# Fitting a nanobody to a His-Xaa-Ser system protein

The helical site on this His-Xaa-Ser system protein posed a problem of mixed chemistry, with hydrophobic side chains lying among acidic and basic ones. Covering nonpolar surface generally helps binding, but covering a charge strips away its water, a cost that a polar partner has to repay.

Target sequence: MRSISLRSSWLRYALVLAGGVVIGQLIPPLWTWGVIRIAEPAYQEATYRCDRSMRAHLLAKQKLEAAPSAETVRDLEASEIALIDCQDYDLLRKRLMLIGLDETALGYMALKAIEAKATDLQDVIEIHEIRY

Starting nanobody (VHH): QLQLQESGPGLVKPSETLSLTCTVSGGSVIALGFAWGWIRQPPGKGLEWIGDINYFGSTDYNPSLENRVTISVDTSKNQFSLKLSSVTAADTAVYYCARYFIEIRGLKDFDVRGQGTLVTVSS

In silico complex, binder last:
């Protein structure tokens, strides 16, 4: 009688331990998945805005170099102000890293943002090739 | 964990081209908002910024070196490289590859750096 009870209790303890191990292995990926699902739209928007602002800033620098004028100086200064979008991107990136995302997850989210916002096939191909 | 590792010959003859490669692991060389750069430290001197290349291929070079320097990216190998032509003994230094975030105001602040590799220019 006691041997049957001990074997039953041992099996229950073993099942609880196995369940605890399985649950413990799932918490980190579920946490990461949940963070990505909640943060992904804002991160993708911040990514896209920063990328657009940096490309516009490069263009403004090129125009000032080619044709220095009061207008091209003002345009460059305005494009520098628009780079605040990249500060928003950096702040969000750092917050996501602080709560558990790594460089690979953030890089994937950013790549998806550029691909999702591209306006034609040539832009998508060019962005994708640069990313690789 | 993002890591950078420099590679290339440790000895280069005068007038030849110094060629170094930086291999990026734990992340992508095409990381949005980042630039990948080269800095060097001649013996007994401070750090000197050489140049960088950003995620969409735009380069920025130290004006004192820009006639001799080329930085490029090989996305298939996840690497970026430095070519410095017409080297002299003054180019003897420890060369580091680095990543920095493109900040509006802090253009050369590094957040990740390699171990460095000594390159000696000698006959």
């Amino acid at each position: 009688m006691r041997s049957i009870s001990l074997r039953s209790s041992w099996l229950r303890y073993a099942l609880v331990l196995a369940g605890g191990v399985v649950i413990g292995q799932l918490i980190p990926p579920l946490w990461t998945w949940g963070v990505i699902r909640i943060a992904e739209p804002a991160y993708q928007e911040a990514t896209y805005r920063c990328d657009r602002s940096m490309r516009a800033h490069l263009l403004a620098k090129q125009k000032l170099e080619a044709a220095p004028s009061a207008e091209t100086v003002r345009d460059l200064e305005a494009s520098e102000i628009a780079l605040i979008d990249c500060q928003d991107y950096d702040l969000l990136r750092k917050r996501l890293m602080l709560i558990g995302l790594d460089e690979t997850a953030l890089g994937y989210m950013a790549l998806k943002a550029i691909e999702a916002k591209a306006t034609d096939l040539q832009d998508v191909i060019e962005i994708h090739e640069i990313r690789y | 964990q993002l890591q950078l590792q420099e590679s290339g010959p440790g000895l280069v003859k005068p007038s030849e081209t110094l060629s170094l490669t930086c291999t990026v692991s734990g992340g992508s060389v095409i990381a949005l908002g980042f630039a990948w750069g080269w800095i060097r430290q001649p013996p007994g001197k401070g750090l000197e910024w050489i140049g960088d290349i950003n995620y969409f291929g735009s380069t920025d070079y130290n004006p004192s070196l820009e006639n001799r320097v080329t930085i490029s990216v090989d996305t298939s190998k996840n690497q970026f490289s430095l070519k410095l032509s017409s080297v002299t003994a003054a180019d003897t230094a420890v060369y580091y590859c680095a990543r920095y975030f493109i900040e509006i105001r802090g253009l050369k602040d590094f957040d990740v750096r390699g171990q460095g590799t000594l390159v000696t220019v000698s006959s």

All structures and binding effects were computed, and none was tested experimentally. A script chose the swaps and applied them to the template, meaning the best design so far. Numbering is sequential along each chain, without an antibody scheme, and residues belong to the binder unless assigned to the target.

## Design 1: F34->Y, Y55->A, F56->Y, F101->K

The swaps F34->Y, Y55->A, F56->Y and F101->K were predicted to be unfavorable for binding. In the template, CDR2 residue Y55 hydrogen-bonded to target D51, while F56 lay against target M54, R55, L58 and I130. F34 in CDR1 touched target R93, and F101 in CDR3 met target Y89 and D90.

The variant could not be placed reliably. Alanine cannot make tyrosine's side-chain hydrogen bond, a plausible cost, but any of the swaps could have contributed. The template stayed.

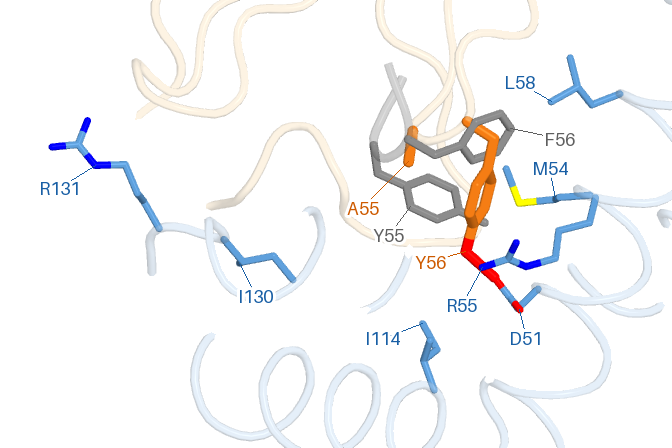
F56->Y and Y55->A near target D51, M54, R55 and L58, with old side chains gray, new ones orange and target residues blue. These views use one predicted model apiece and draw its polar contacts as dashes; the description keeps to bonds found in a majority of the models.

## Design 2: L32->P, N54->D, Y55->F, R105->H

Given L32->P, N54->D, Y55->F and R105->H, the variant was expected to surpass the template by a wide margin. In CDR1, L32 had touched target T47, D51, Y89 and I114. Proline kept the backbone hydrogen bond to target Y89 and nestled against target A110, L111 and I114.

Lacking a hydroxyl, F55 left target D51 for target L111, I114, I127 and R131, with a backbone hydrogen bond to the last. Positions 54 and 105 had no steady contacts before or after. Better hydrophobic packing may explain the gain, though no swap was isolated. All four entered the template.

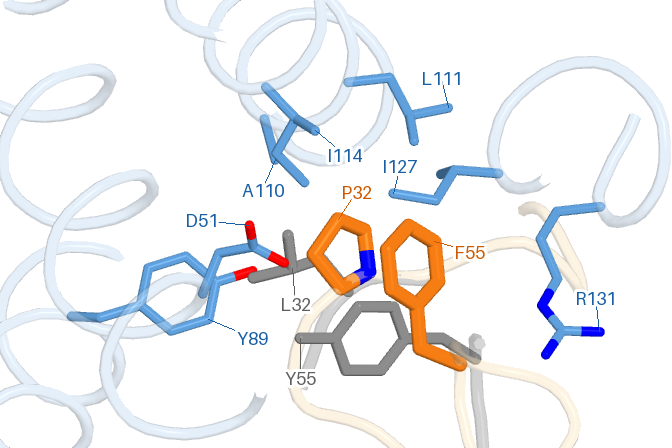
L32->P and Y55->F with target D51, Y89, L111, I114 and R131.

## Design 3: D54->W, F101->Y

D54->W and F101->Y probably made a much worse binder, according to the prediction. D54 in CDR2 had no lasting partner, whereas F101 rested on target C86, Y89 and D90. No dependable pose emerged, so it remained unclear whether tryptophan's bulk or tyrosine's hydroxyl was responsible. Neither was kept.

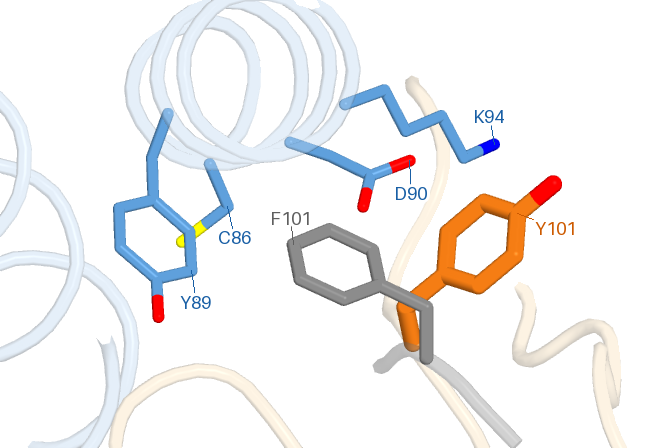
F101->Y beside target C86, Y89, D90 and K94.

## Design 4: G33->L, F55->P

G33->L and F55->P seemed to leave the predicted affinity far lower. G33 in CDR1 had only grazed target M54 and Y89, and leucine pressed against both, plus target T47, C50 and D51. P55, however, gave up the phenyl ring's contacts and merely brushed target M54.

The binder shifted, losing among other contacts the backbone hydrogen bond from P32 to target Y89. Extra packing at one position evidently did not offset the losses elsewhere, and the template stood.

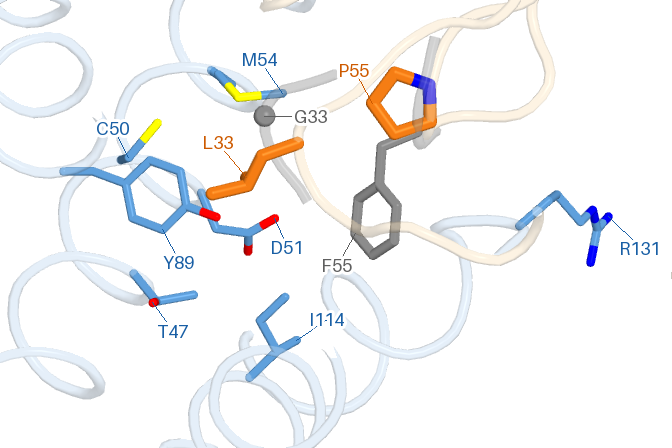
G33->L and F55->P among target T47, C50, D51, M54 and Y89.

## Design 5: V29->I, D54->N, H105->R, L107->S

The computed effect of V29->I, D54->N, H105->R and L107->S was unfavorable for binding. Of these positions, only 54 acquired a steady contact, with target M54. The binder moved, bringing S58 onto target L58 but pulling P32 and F55 off target L111, and I30 off target Y132. The lost packing may have outweighed the new. These swaps were dropped.

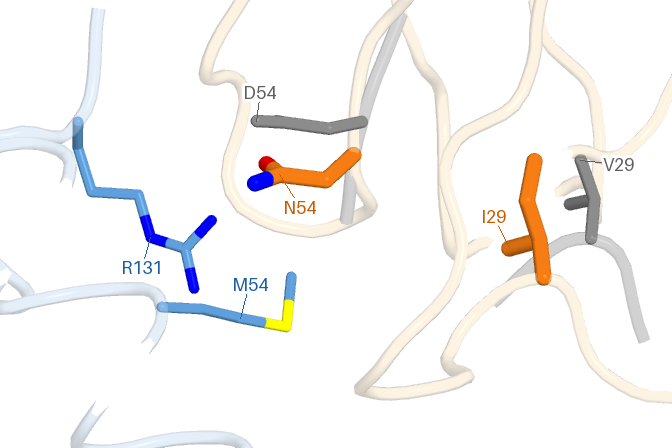
D54->N and V29->I with target M54 and R131.

## Design 6: G27->P, G57->A, I102->P, I104->Y

With G27->P, G57->A, I102->P and I104->Y, the nanobody was expected to bind much less tightly. In CDR3, I102 had sat against target M54 and C86, while I104 skimmed target L83, C86 and Q87. The glycines, in CDR1 and CDR2, had made only glancing contacts.

The variant had no trustworthy placement. Removing glycine and adding proline both restrict a backbone, so altered loop shapes were a possible cause. The template was unchanged.

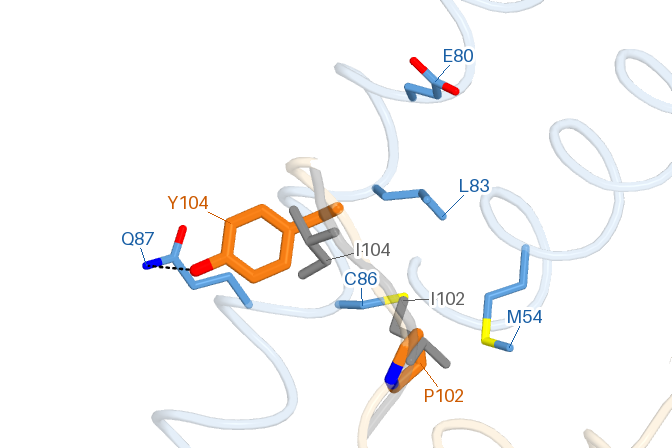
I104->Y and I102->P near target M54, L83, C86 and Q87.

## Design 7: F55->Y, F101->S

F55->Y together with F101->S was modelled as favorable for binding. With its hydroxyl restored, residue 55 left the patch around target L111 and I114 and hydrogen-bonded to target D51 and R55. S101 only brushed target D90, giving up the ring's broader packing.

The pose shifted, so that D54 met target M54, while S58 touched target L58 and hydrogen-bonded to target K61. Some CDR1 packing was lost. The smaller residue at 101 may have let CDR2 settle against polar partners, although the two effects were not separated. This became the template.

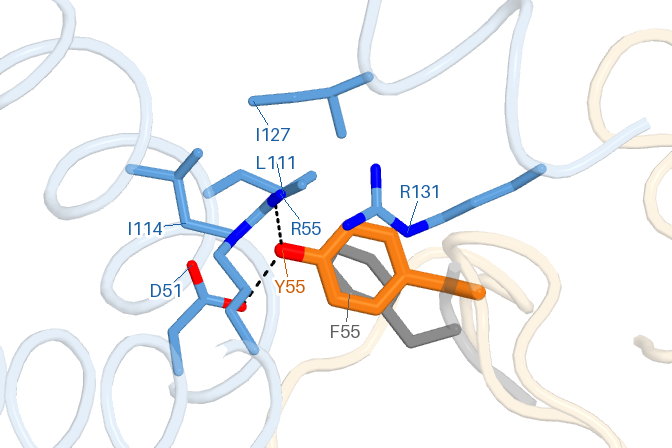
F55->Y with target D51, R55, L111 and I114.

## Design 8: Y55->F, H105->K

Given Y55->F and H105->K, the variant was expected to fall far short of the template. Y55 had bonded to target D51 and R55, and the backbone of H105 in CDR3 to that of target E80. No reliable complex was obtained.

Phenylalanine had been accommodated in design 2, but beside mostly nonpolar neighbors. The newer pose plausibly depended on a polar group here. Both swaps were discarded.

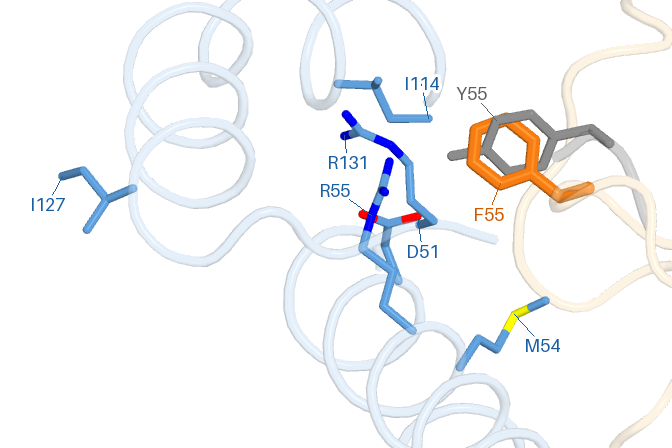
Y55->F beside target D51, M54 and R55.

## Design 9: G33->Y, S58->F

G33->Y and S58->F yielded what was predicted to be a far worse binder. G33 had lain just within reach of target C50, M54 and Y89, and S58 had engaged target L58 and K61. The new pose was uncertain, but two rings could have crowded these spots, and phenylalanine lacks serine's hydrogen-bonding hydroxyl. The template remained.

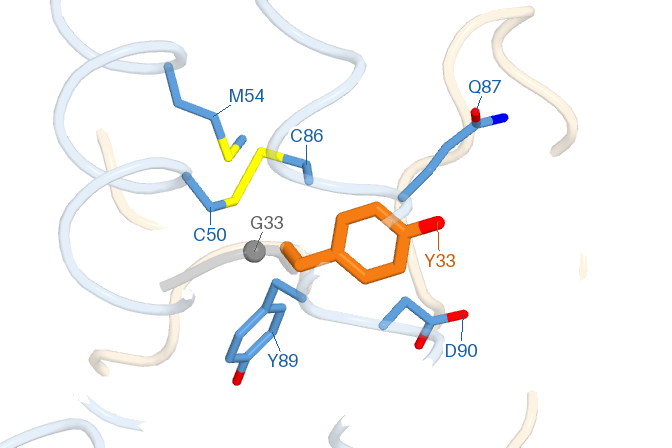
G33->Y among target C50, M54, C86 and Y89.

## Design 10: G33->S, F34->L, F56->H, D111->L

G33->S, F34->L, F56->H and D111->L appeared to leave the computed affinity much lower. Target R93 had been held by both the F34 ring and a salt bridge from D111 in CDR3, while F56 covered target M54, R55 and L58.

The swaps replaced both partners of that arginine, made residue 56 more polar and enlarged residue 33. With no credible pose, the cause stayed unresolved, and none was retained.

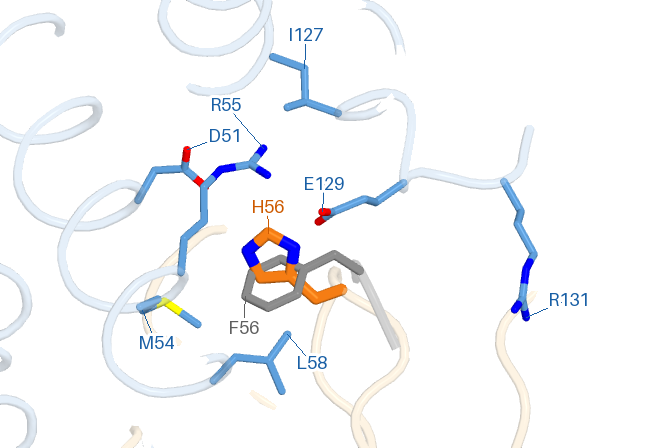
F56->H near target D51, M54, R55 and L58.

## Design 11: G33->R, S101->G

The predicted effect of G33->R and S101->G was strongly unfavorable. Both original residues had made only light contact, G33 around target M54 and Y89, and S101 with target D90. The variant could not be positioned with confidence. Arginine may have been hard to fit in glycine's place, though the loss of serine could also have mattered. The template was kept.

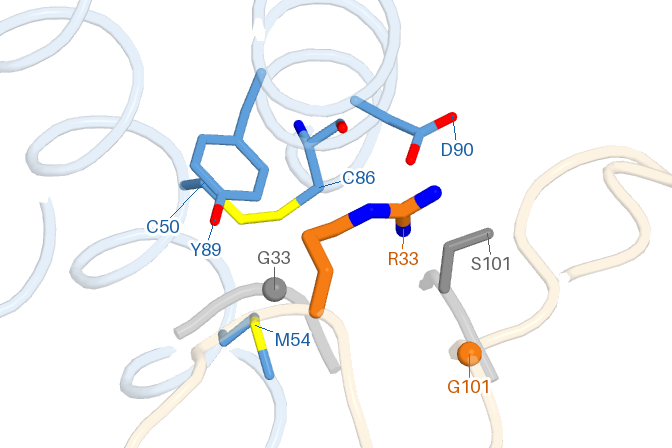
G33->R and S101->G with target C50, M54, Y89 and D90.

## Design 12: Y55->F, H105->G

With Y55->F and H105->G, binding was expected to be far weaker. The hydroxyl that engaged target D51 and R55 was again removed, and no convincing pose resulted. Glycine could in principle keep the backbone bond to target E80, which pointed suspicion toward position 55, although a floppier CDR3 was also possible. Neither swap went forward.

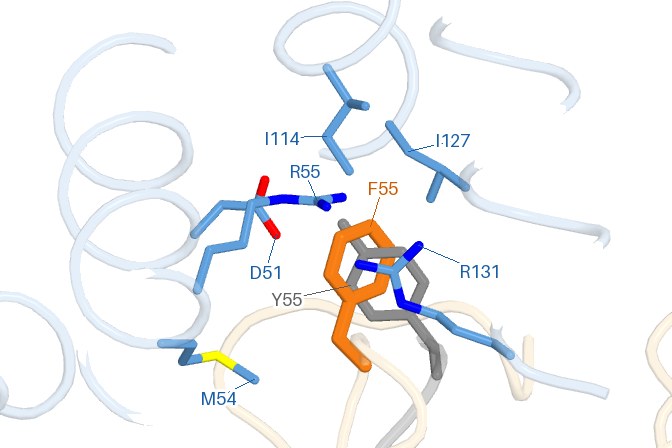
Y55->F, with the variant laid onto the template's pose, near target D51, M54 and R55.

## Design 13: I30->W, I104->E

I30->W paired with I104->E was computed to be unfavorable. In CDR1, tryptophan extended the contact with target L111 to target I114 and I127, and Y55 gained contact with target M54.

I104, however, had rested on target I81 and I84 and made a backbone hydrogen bond to target Q87. Glutamate kept only target I84. Placing a charge on this nonpolar patch likely cost more than tryptophan offered, and the template stayed.

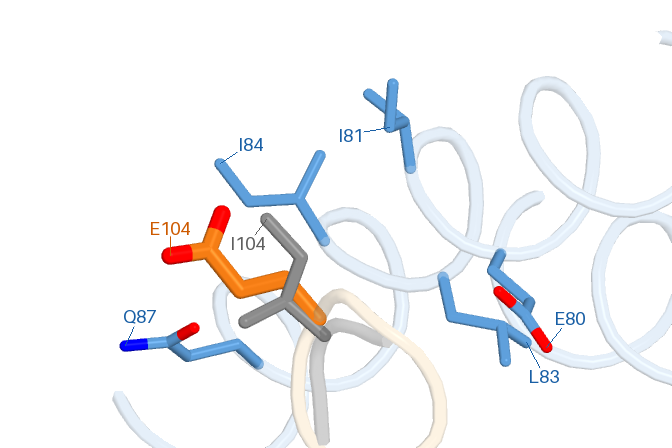
I104->E beside target I81, I84 and Q87.

## Design 14: Y55->F, D111->T

Given Y55->F and D111->T, the variant was expected to trail the template by a long way. The swaps removed the groups that hydrogen-bonded to target D51 and R55 and formed the salt bridge with target R93. No reliable pose was found, and both were dropped. Y55->F had now fared poorly on this template with three different companions, which implicated it without isolating it.

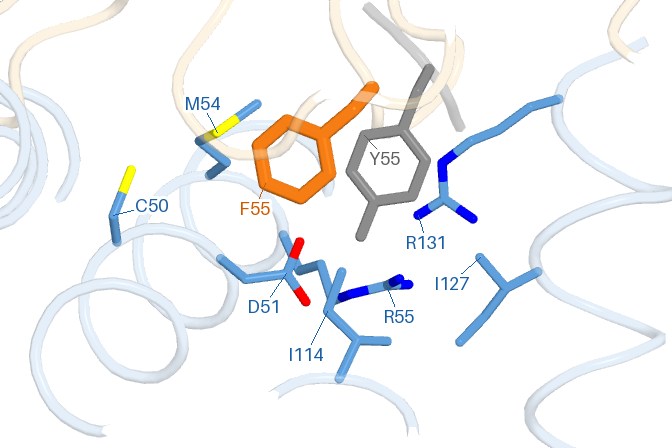
Y55->F, with the variant superimposed on the template's pose, among target C50, D51, M54 and R55.

## Design 15: Y55->R, F56->W

Y55->R and F56->W probably made a better binder, as modelled. Binder R55 replaced tyrosine's hydrogen bonds with a salt bridge to target D51. W56 kept the packing against target M54 and R55, gave up target L58, and hydrogen-bonded to both the side chain and backbone of target D51. S101 also settled onto target D90.

Arginine complements an acid, and tryptophan offers an aromatic face plus a donor that phenylalanine lacks. Either or both could explain the gain, and both were kept.

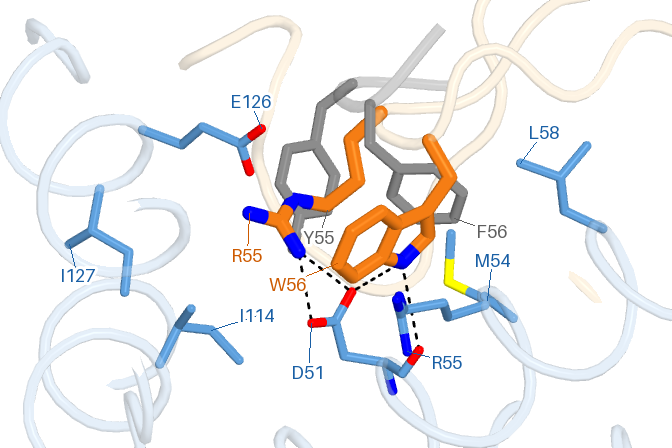
F56->W and Y55->R with target D51, M54, R55 and L58.

## What the predictions favored

Design 15 was the best overall and was predicted to bind far better than the start. It carried L32->P, N54->D, Y55->R, F56->W, F101->S and R105->H.

Final sequence: QLQLQESGPGLVKPSETLSLTCTVSGGSVIAPGFAWGWIRQPPGKGLEWIGDIDRWGSTDYNPSLENRVTISVDTSKNQFSLKLSSVTAADTAVYYCARYSIEIHGLKDFDVRGQGTLVTVSS

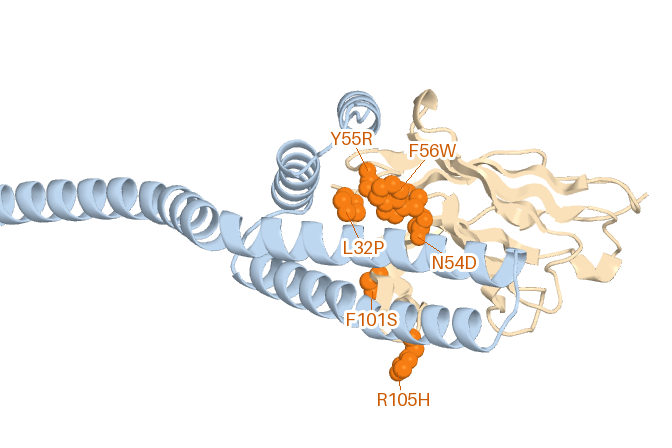
The whole final complex, with the target pale blue, the binder pale orange and side chains that differ from the start as orange spheres.

The predictions favored giving the target's charges polar partners. Target D51 was met by a cationic donor at 55 and an aromatic donor at 56. S58 and D60 engaged target K61, F34 and D111 held target R93, and R99 paired with target E103.

Nonpolar side chains carried much of the rest, with P32 against target A110 and I114, I102 against target M54, L83 and C86, and I104 against target I81 and I84. Backbone hydrogen bonds at 32, 104 and 105 supported this packing, and the preferred pose had small residues at 33 and 101.

The predictions argued against enlarging G33, charging position 104, removing the acid at 111, or putting phenylalanine at 55 once the pose had brought that position back to target D51. Because every design combined swaps, each of these preferences remained an inference.